Engineer: The target is a DUF5655 domain-containing protein: MNLQASGAADCVEARWQRLPTTWRLMHERGGSPVLSRGVLALIEAASAEPSLRRLYPFTTRFTLWFSARTSHPFEVVAPAVEPLPGGRFQVLSPTRKRVIGEADTARAAVALVVAGLAQAPYSDPDSDPDADSDPDA
The starting binder is a nanobody: QVQLAETGGGLVQPGGARTLSCAASESISNLIIVGWYRQAPGKPRELVAEILDSGSIKYGDSLKGRFTISRDNAANTVNLQMNNLAPEDTALYYCNAEQLVDDREYQYWGQGTQVTVSS

Predicted complex (target, then binder):
């Protein structure tokens, strides 16, 4: 009997179940079908990666982020990833200040996110104290 | 900040019916998705039903048409009609909502209401 608000891991699973519904809606309604389809593809590819599945996924605009926390303020702990207008994908440092790589497919982009997570000890360039990081969780 | 409050839980006999209601502190017309999840002891939280602001509905795979979700914009509630309840439906039922503000998404959870189906 330990379900009081402390269901963080269960909130993560519920989030992974909900997020595709959100982005199918965004795709159906939006004026940016390439970008919204790209985000949906990223969510689907990322949901298949065990190391990312344990993290809380959230989006700002068309950028997919991965947080160690399930509520604001979020704690971004992996590279972020977003589609580009041309149908490719861009992988960004957790502070969004640097491009880590680009890829032709969502799966390839997510592979770069996973590789970056495995190599992501804290990094001073991404933690510059004067930078205004978005996402503000 | 949207607050969600569930009502309607309790003890029910197998084969029985129950309606859960979720009241929102702000207009549910501003929420792009509202829905119900449940969590039985020792199991992960799973989708029961969700309804989009368009009226489109998705049900969890295990429910087989026994549950019906509806939204009542005038009453500002999201309701879950549960029929033919069985012991495996025993769970804490949570209301959930999602709001999109300036291309940022926000999720809100209720505290949950217990439904117990005694065998």
């Amino acid at each position: 009997m330990n379900l009081q608000a402390s269901g963080a891991a269960d909130c993560v699973e519920a989030r992974w179940q909900r997020l595709p519904t959100t982005w199918r809606l965004m795709h159906e309604r939006g004026g940016s079908p390439v970008l919204s389809r790209g985000v949906l593809a990223l969510i689907e590819a990322a949901s298949a990666e065990p190391s990312l599945r344990r993290l809380y996924p959230f989006t700002t605009r068309f950028t997919l982020w991965f947080s160690a926390r399930t509520s604001h303020p979020f704690e971004v702990v992996a590279p972020a990833v977003e589609p580009l207008p041309g149908g490719r994908f861009q992988v960004l440092s957790p502070t969004r200040k640097r491009v880590i790589g680009e890829a032709d497919t969502a799966r390839a982009a997510v592979a770069l996110v996973v590789a970056g997570l495995a190599q992501a000890p804290y990094s001073d360039p991404d933690s510059d104290p004067d930078a205004d990081s978005d996402p503000d969780a | 900040q949207v607050q969600l409050a569930e009502t309607g839980g309790g003890l029910v006999q197998p084969g029985g019916a129950r309606t859960l209601s979720c009241a929102a502190s702000e207009s549910i017309s501003n929420l792009i998705i509202v829905g119900w999840y449940r969590q039985a002891p020792g199991k992960p939280r799973e989708l029961v039903a969700e309804i989009l602001d368009s009226g489109s509905i998705k049900y969890g795979d295990s429910l087989k048409g026994r549950f019906t979700i509806s939204r009542d914009n005038a009453a500002n509630t999201v309701n879950l009609q549960m029929n033919n309840l069985a012991p495996e439906d025993t769970a804490l039922y949570y209301c959930n909502a999602e709001q999109l503000v300036d291309d940022r998404e926000y999720q809100y959870w209720g505290q949950g209401t217990q439904v117990t189906v005694s065998s």
Where is the site?

Analyst: It spans the target's helical residues Arg15, Arg18, Thr21, Thr22, Trp23, Leu25, Met26 and Arg29, the strand and loop from Thr59 to Phe62, and an N-terminal loop. Numbering is sequential, not by an antibody scheme. All structures and binding outcomes here are computed, and none has been measured. The starting design, our first parent, has no reliable pose.

Engineer: So binder Leu52, in CDR2, has no defined contacts. Gain, loss or no change from L52Q?

Analyst: About no change is predicted, and the parent stays. Gln52 rests against target Leu25, to no evident advantage.

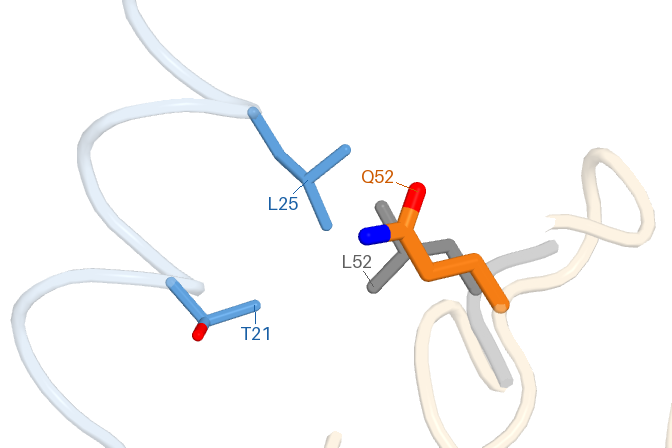
L52Q, with the old side chain in gray, the new one in orange, and target Thr21 and Leu25 in blue. Only one of the repeated predictions is pictured each time, with dashes for its possible hydrogen bonds; only those that persist from model to model count as bonds in the text.

Engineer: Binder Ile33, in CDR1, also has no assigned partners. In what direction, if any, would I33L move binding?

Analyst: Downward, as modelled, so Ile33 stays. The variant also lacks a dependable pose, leaving the loss unexplained.

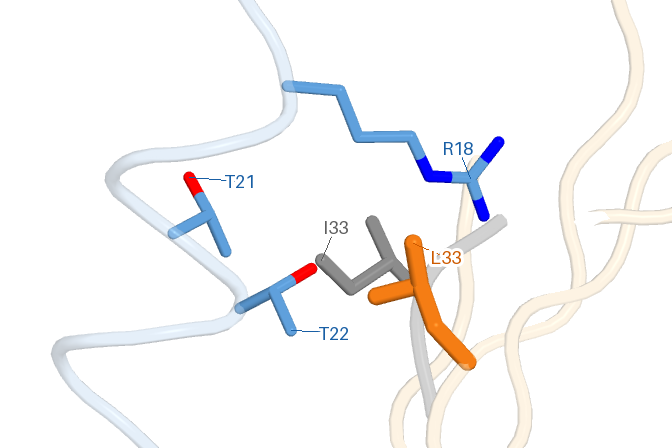
I33L with target Arg18, Thr21 and Thr22.

Engineer: Binder Gln107, in CDR3, is likewise unplaced. Does Q107S improve the fit?

Analyst: Yes, predicted binding improves, and this becomes the parent. A pose emerges with Ser107 grazing target Arg15 and Tyr56. The smaller side chain may let CDR3 approach.

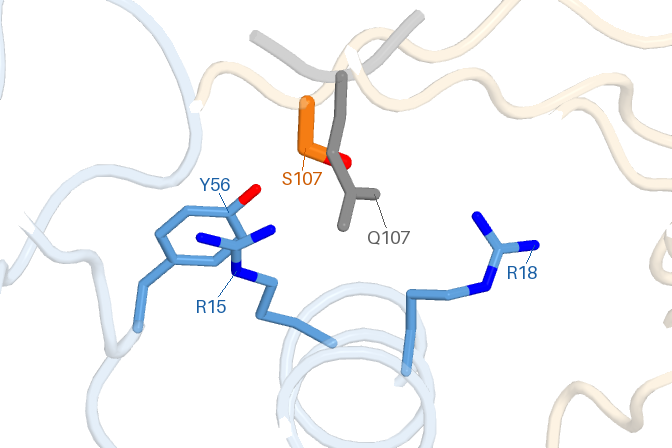
Q107S with target Arg15, Arg18 and Tyr56.

Engineer: Binder Ile32, in CDR1, brushes target Thr22, Leu25 and Arg29. Gain, loss or no change from I32V?

Analyst: A predicted gain, carried forward. Val32 packs against target Leu25. Binder Glu98 gains a hydrogen bond to target Thr22, and binder Leu100 settles on target Leu25. Binder Asp103 meets target Phe62 but loses its backbone hydrogen bond with target Arg61. Trimming one carbon probably lets the loops seat better on the helix.

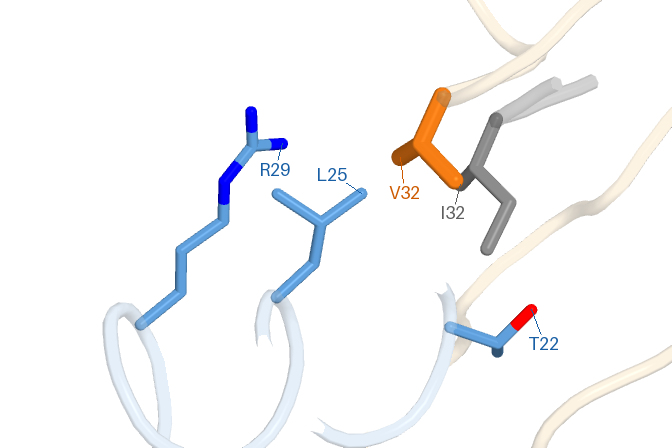
I32V with target Thr22, Leu25 and Arg29.

Engineer: In CDR3, Glu98 forms salt bridges with target Arg15 and Arg18, lies against the latter, and hydrogen-bonds to target Thr22. Binder Asp102 skims target Met26. Which way, if any, would E98Y with D102E move binding?

Analyst: Sharply downward in the prediction, so neither is kept. No reliable pose remains. Removing a negative charge beside two arginines is a plausible cause, though the two edits' effects cannot be separated.

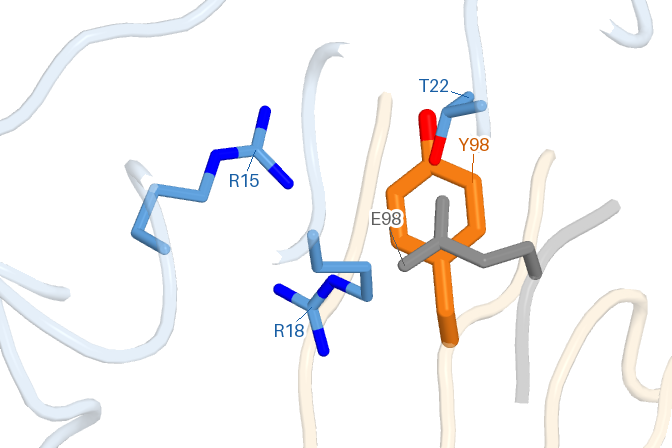
E98Y with target Arg15, Arg18 and Thr22.

Engineer: Asn96, in CDR3, hydrogen-bonds to target Arg18. Does N96I improve complementarity?

Analyst: No, predicted binding worsens greatly, and the parent stands. Ile96 hardly reaches that arginine, and its side chain cannot hydrogen-bond. Binder Ile33 also loses its packing with target Arg18, as does binder Trp109 with target Cys11, suggesting that the polar contact helps position a wider surface.

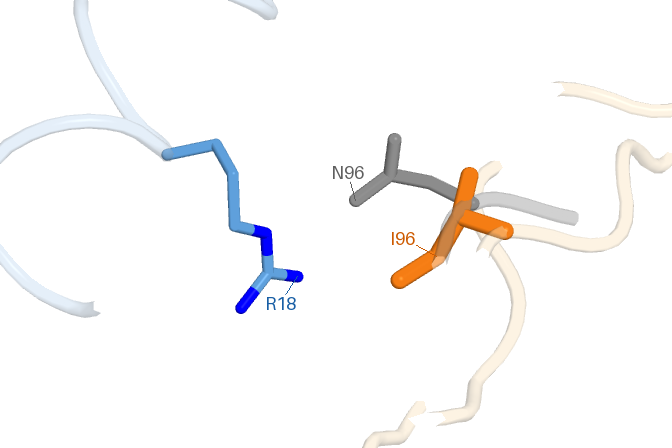
N96I with target Arg18.

Engineer: Leu100, in CDR3, sits against target Leu25 and Met26. Gain, loss or no change from L100G?

Analyst: A large predicted loss, so Leu100 stays. The variant has no convincing placement. Glycine probably uncovers this hydrophobic patch and may also loosen the loop.

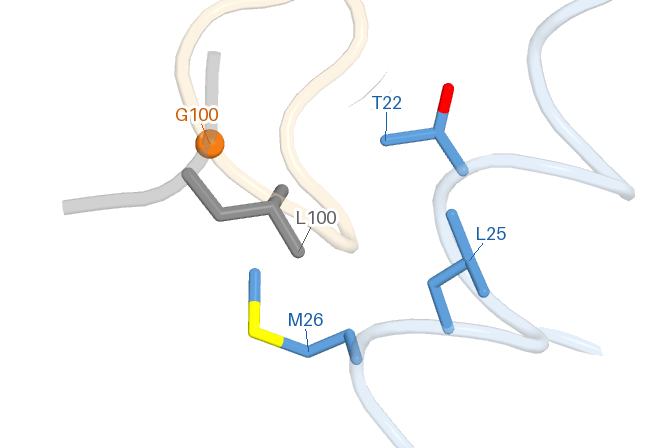
L100G laid onto the parent's pose, with target Thr22, Leu25 and Met26.

Engineer: Binder Ile33 now packs against target Arg18, Thr21 and Leu25, while binder Ser107 grazes target Arg15 and Tyr56. Where, if anywhere, would I33V with S107A move binding?

Analyst: Far downward, as computed, and both are dropped. The pose becomes uncertain. Valine offers less packing surface and alanine lacks the hydroxyl, so either or both could be responsible.

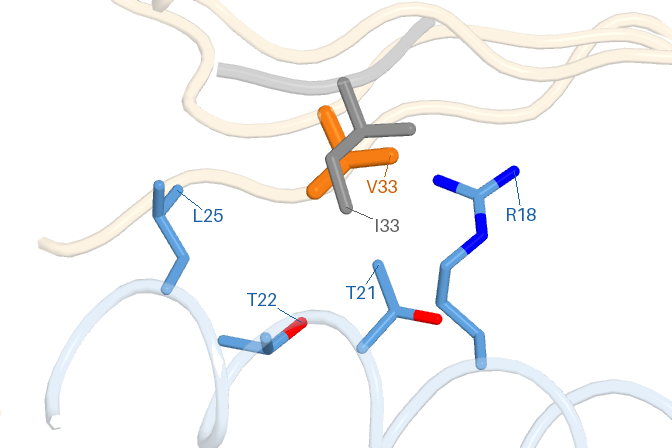
I33V with target Arg18, Thr21, Thr22 and Leu25.

Engineer: In CDR3, Asn96 hydrogen-bonds to target Arg18, and binder Arg104 sits near the similarly charged target Arg61. Do N96Q and R104D together improve the fit?

Analyst: Yes, modelled binding improves, and both join the parent. Gln96 keeps the bond to target Arg18. Asp104 hydrogen-bonds to the backbone of target Arg61, and binder Asp103 regains its own backbone bond there. Relief of charge repulsion is a likely contributor, but neither edit is tested alone.

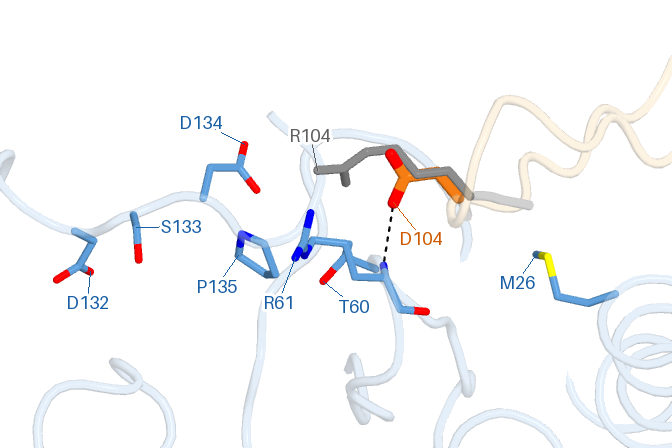
R104D with target residues including Met26, Thr60 and Arg61.

Engineer: Glu105, in CDR3, forms a salt bridge with target Arg15, rests on target Thr22, and hydrogen-bonds to the side chain and backbone of target Thr59. Gain, loss or no change from E105T?

Analyst: A large predicted gain, making a new parent. Thr105 nestles against target Thr22 and Trp23. The glutamate's polar contacts go, as does binder Asp103's backbone bond with target Arg61. A short, partly nonpolar side chain may suit this spot better, since burying a carboxylate can cost more than its bonds repay.

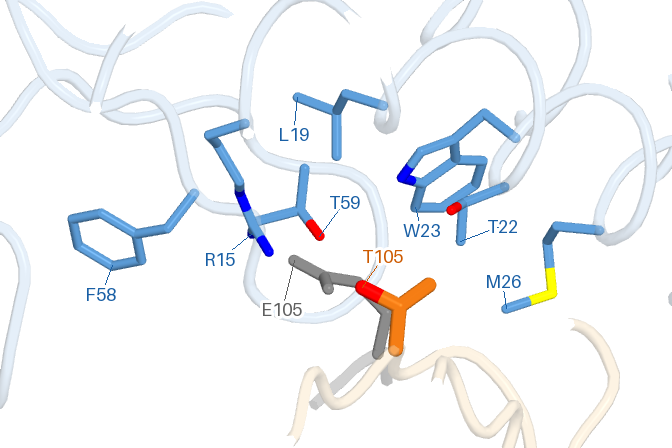
E105T with target residues including Arg15, Thr22, Trp23 and Thr59.

Engineer: Binder Glu98 now has a salt bridge with target Arg18 and a hydrogen bond to target Thr22. In what direction, if any, would E98V move binding?

Analyst: Steeply downward, by prediction, so Glu98 stays. No trustworthy pose survives. Valine can make neither interaction, which probably explains the loss.

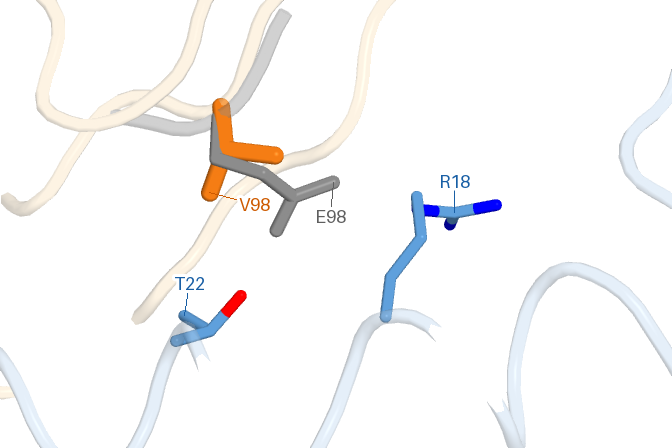
E98V laid onto the parent's pose, with target Arg18 and Thr22.

Engineer: Tyr108, in CDR3, has no persistent contact with the target. Does Y108F improve complementarity?

Analyst: No, binding is expected to worsen, and the edit is dropped. Phe108 makes no lasting contact either. Binder Glu98 adds a salt bridge with target Arg15, and binder Thr105 a hydrogen bond to target Thr59, so the contacts do not explain the decline.

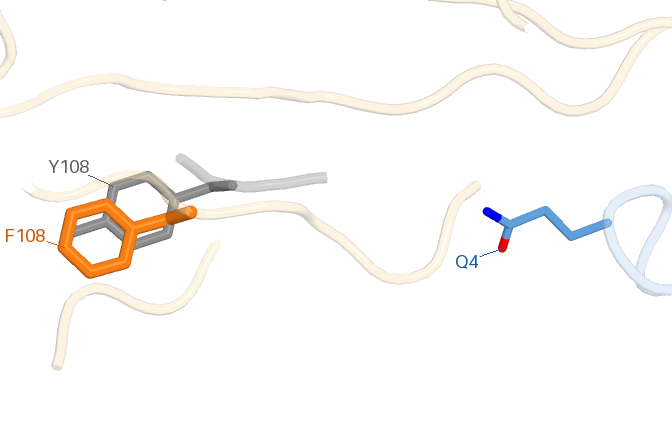
Y108F with target Gln4.

Engineer: Binder Val32 rests against target Leu25. Gain, loss or no change from V32T?

Analyst: A large computed loss, so Val32 stays. Thr32 only brushes target Leu25 and Arg29. Threonine has valine's shape, but its hydroxyl probably suits the leucine poorly. New contacts from binder Glu98 to target Arg15, and from binder Thr105 to target Met26 and Thr59, do not compensate.

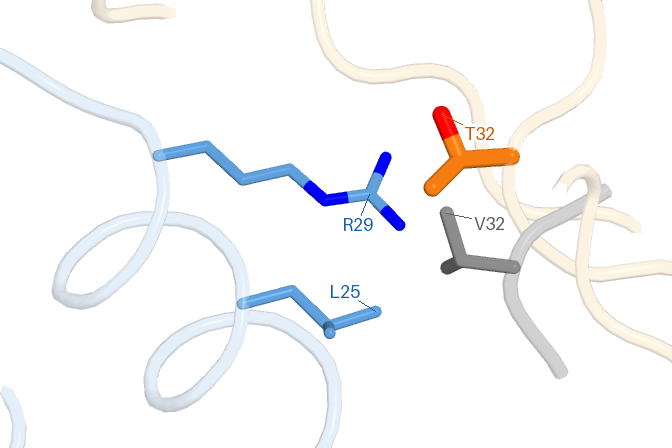
V32T with target Leu25 and Arg29.

Engineer: Binder Ile33 lies against target Thr21 and Leu25 in this parent. Which way, if any, would I33E move binding?

Analyst: Far downward in the prediction, and the parent stands. The variant has no settled pose, plausibly because a charge replaces hydrophobic packing.

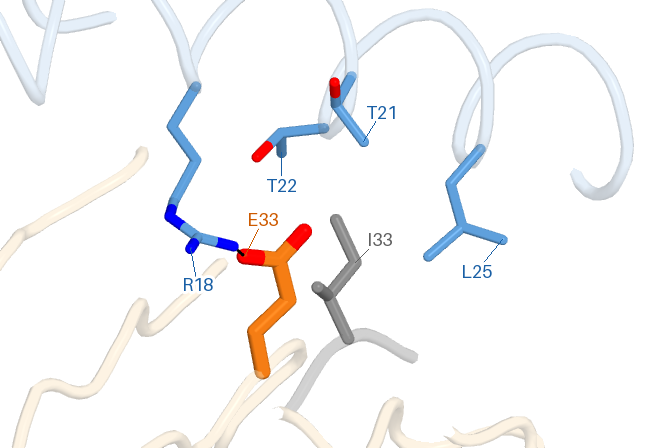
I33E with target Arg18, Thr21, Thr22 and Leu25.

Engineer: Binder Glu98 still pairs with target Arg18 and hydrogen-bonds to target Thr22. Does E98D improve the fit?

Analyst: No, predicted binding is much worse, so glutamate stays. Asp98 keeps both interactions and packs against both partners, while binder Thr105 gains a hydrogen bond to target Thr59. These contacts do not account for the loss, though the shorter side chain might strain the loop to reach its partners.

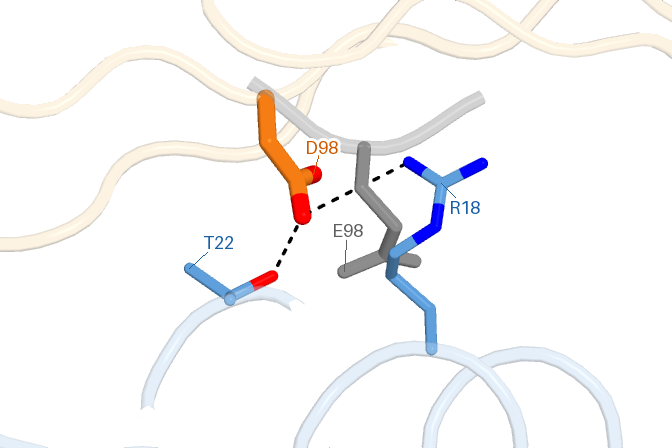
E98D with target Arg18 and Thr22.

Engineer: Which design is best overall?

Analyst: The one carrying I32V, N96Q, R104D, E105T and Q107S. It has a confidently modelled interface and is predicted to bind far better than the start: QVQLAETGGGLVQPGGARTLSCAASESISNLVIVGWYRQAPGKPRELVAEILDSGSIKYGDSLKGRFTISRDNAANTVNLQMNNLAPEDTALYYCQAEQLVDDDTYSYWGQGTQVTVSS

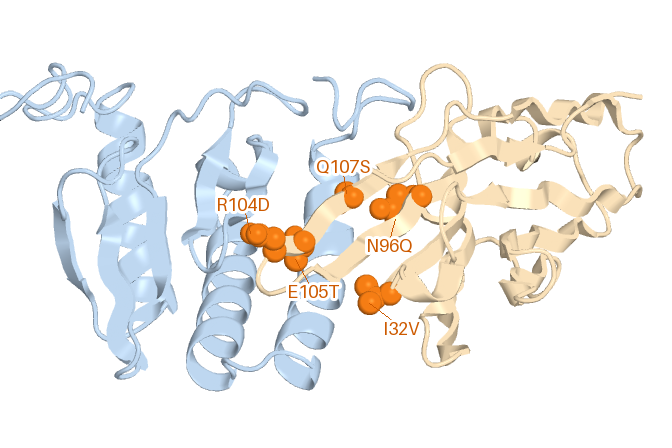
The final complex, with the target in pale blue, the binder in pale orange, and side chains that differ from the start as orange spheres.

Engineer: What does this target want from a binder?

Analyst: The predictions favor nonpolar cover around target Leu25, supplied by binder Val32, Ile33 and Leu100. Binder Leu52 joins them, and binder Asp53 pairs with target Arg29. Target Arg18 favors polar partners: glutamate specifically at binder position 98, an amide at 96, and a small serine at 107, which finally hydrogen-bonds to target Arg15 as well. Compact binder Thr105 suits target Thr22 and Trp23, while acidic binder Asp103 and Asp104 appear to suit target Arg61. Binder framework residues Arg45, Tyr94 and Trp109 through Gln111 hold the target's N-terminal loop, though no edit tests them.

The predictions disfavor polar replacements at binder positions 32 and 33, glycine at 100, isoleucine at 96, phenylalanine at 108, and shortening or neutralizing Glu98. Avoid choosing by added bonds alone, since several variants gain them while predicted binding falls.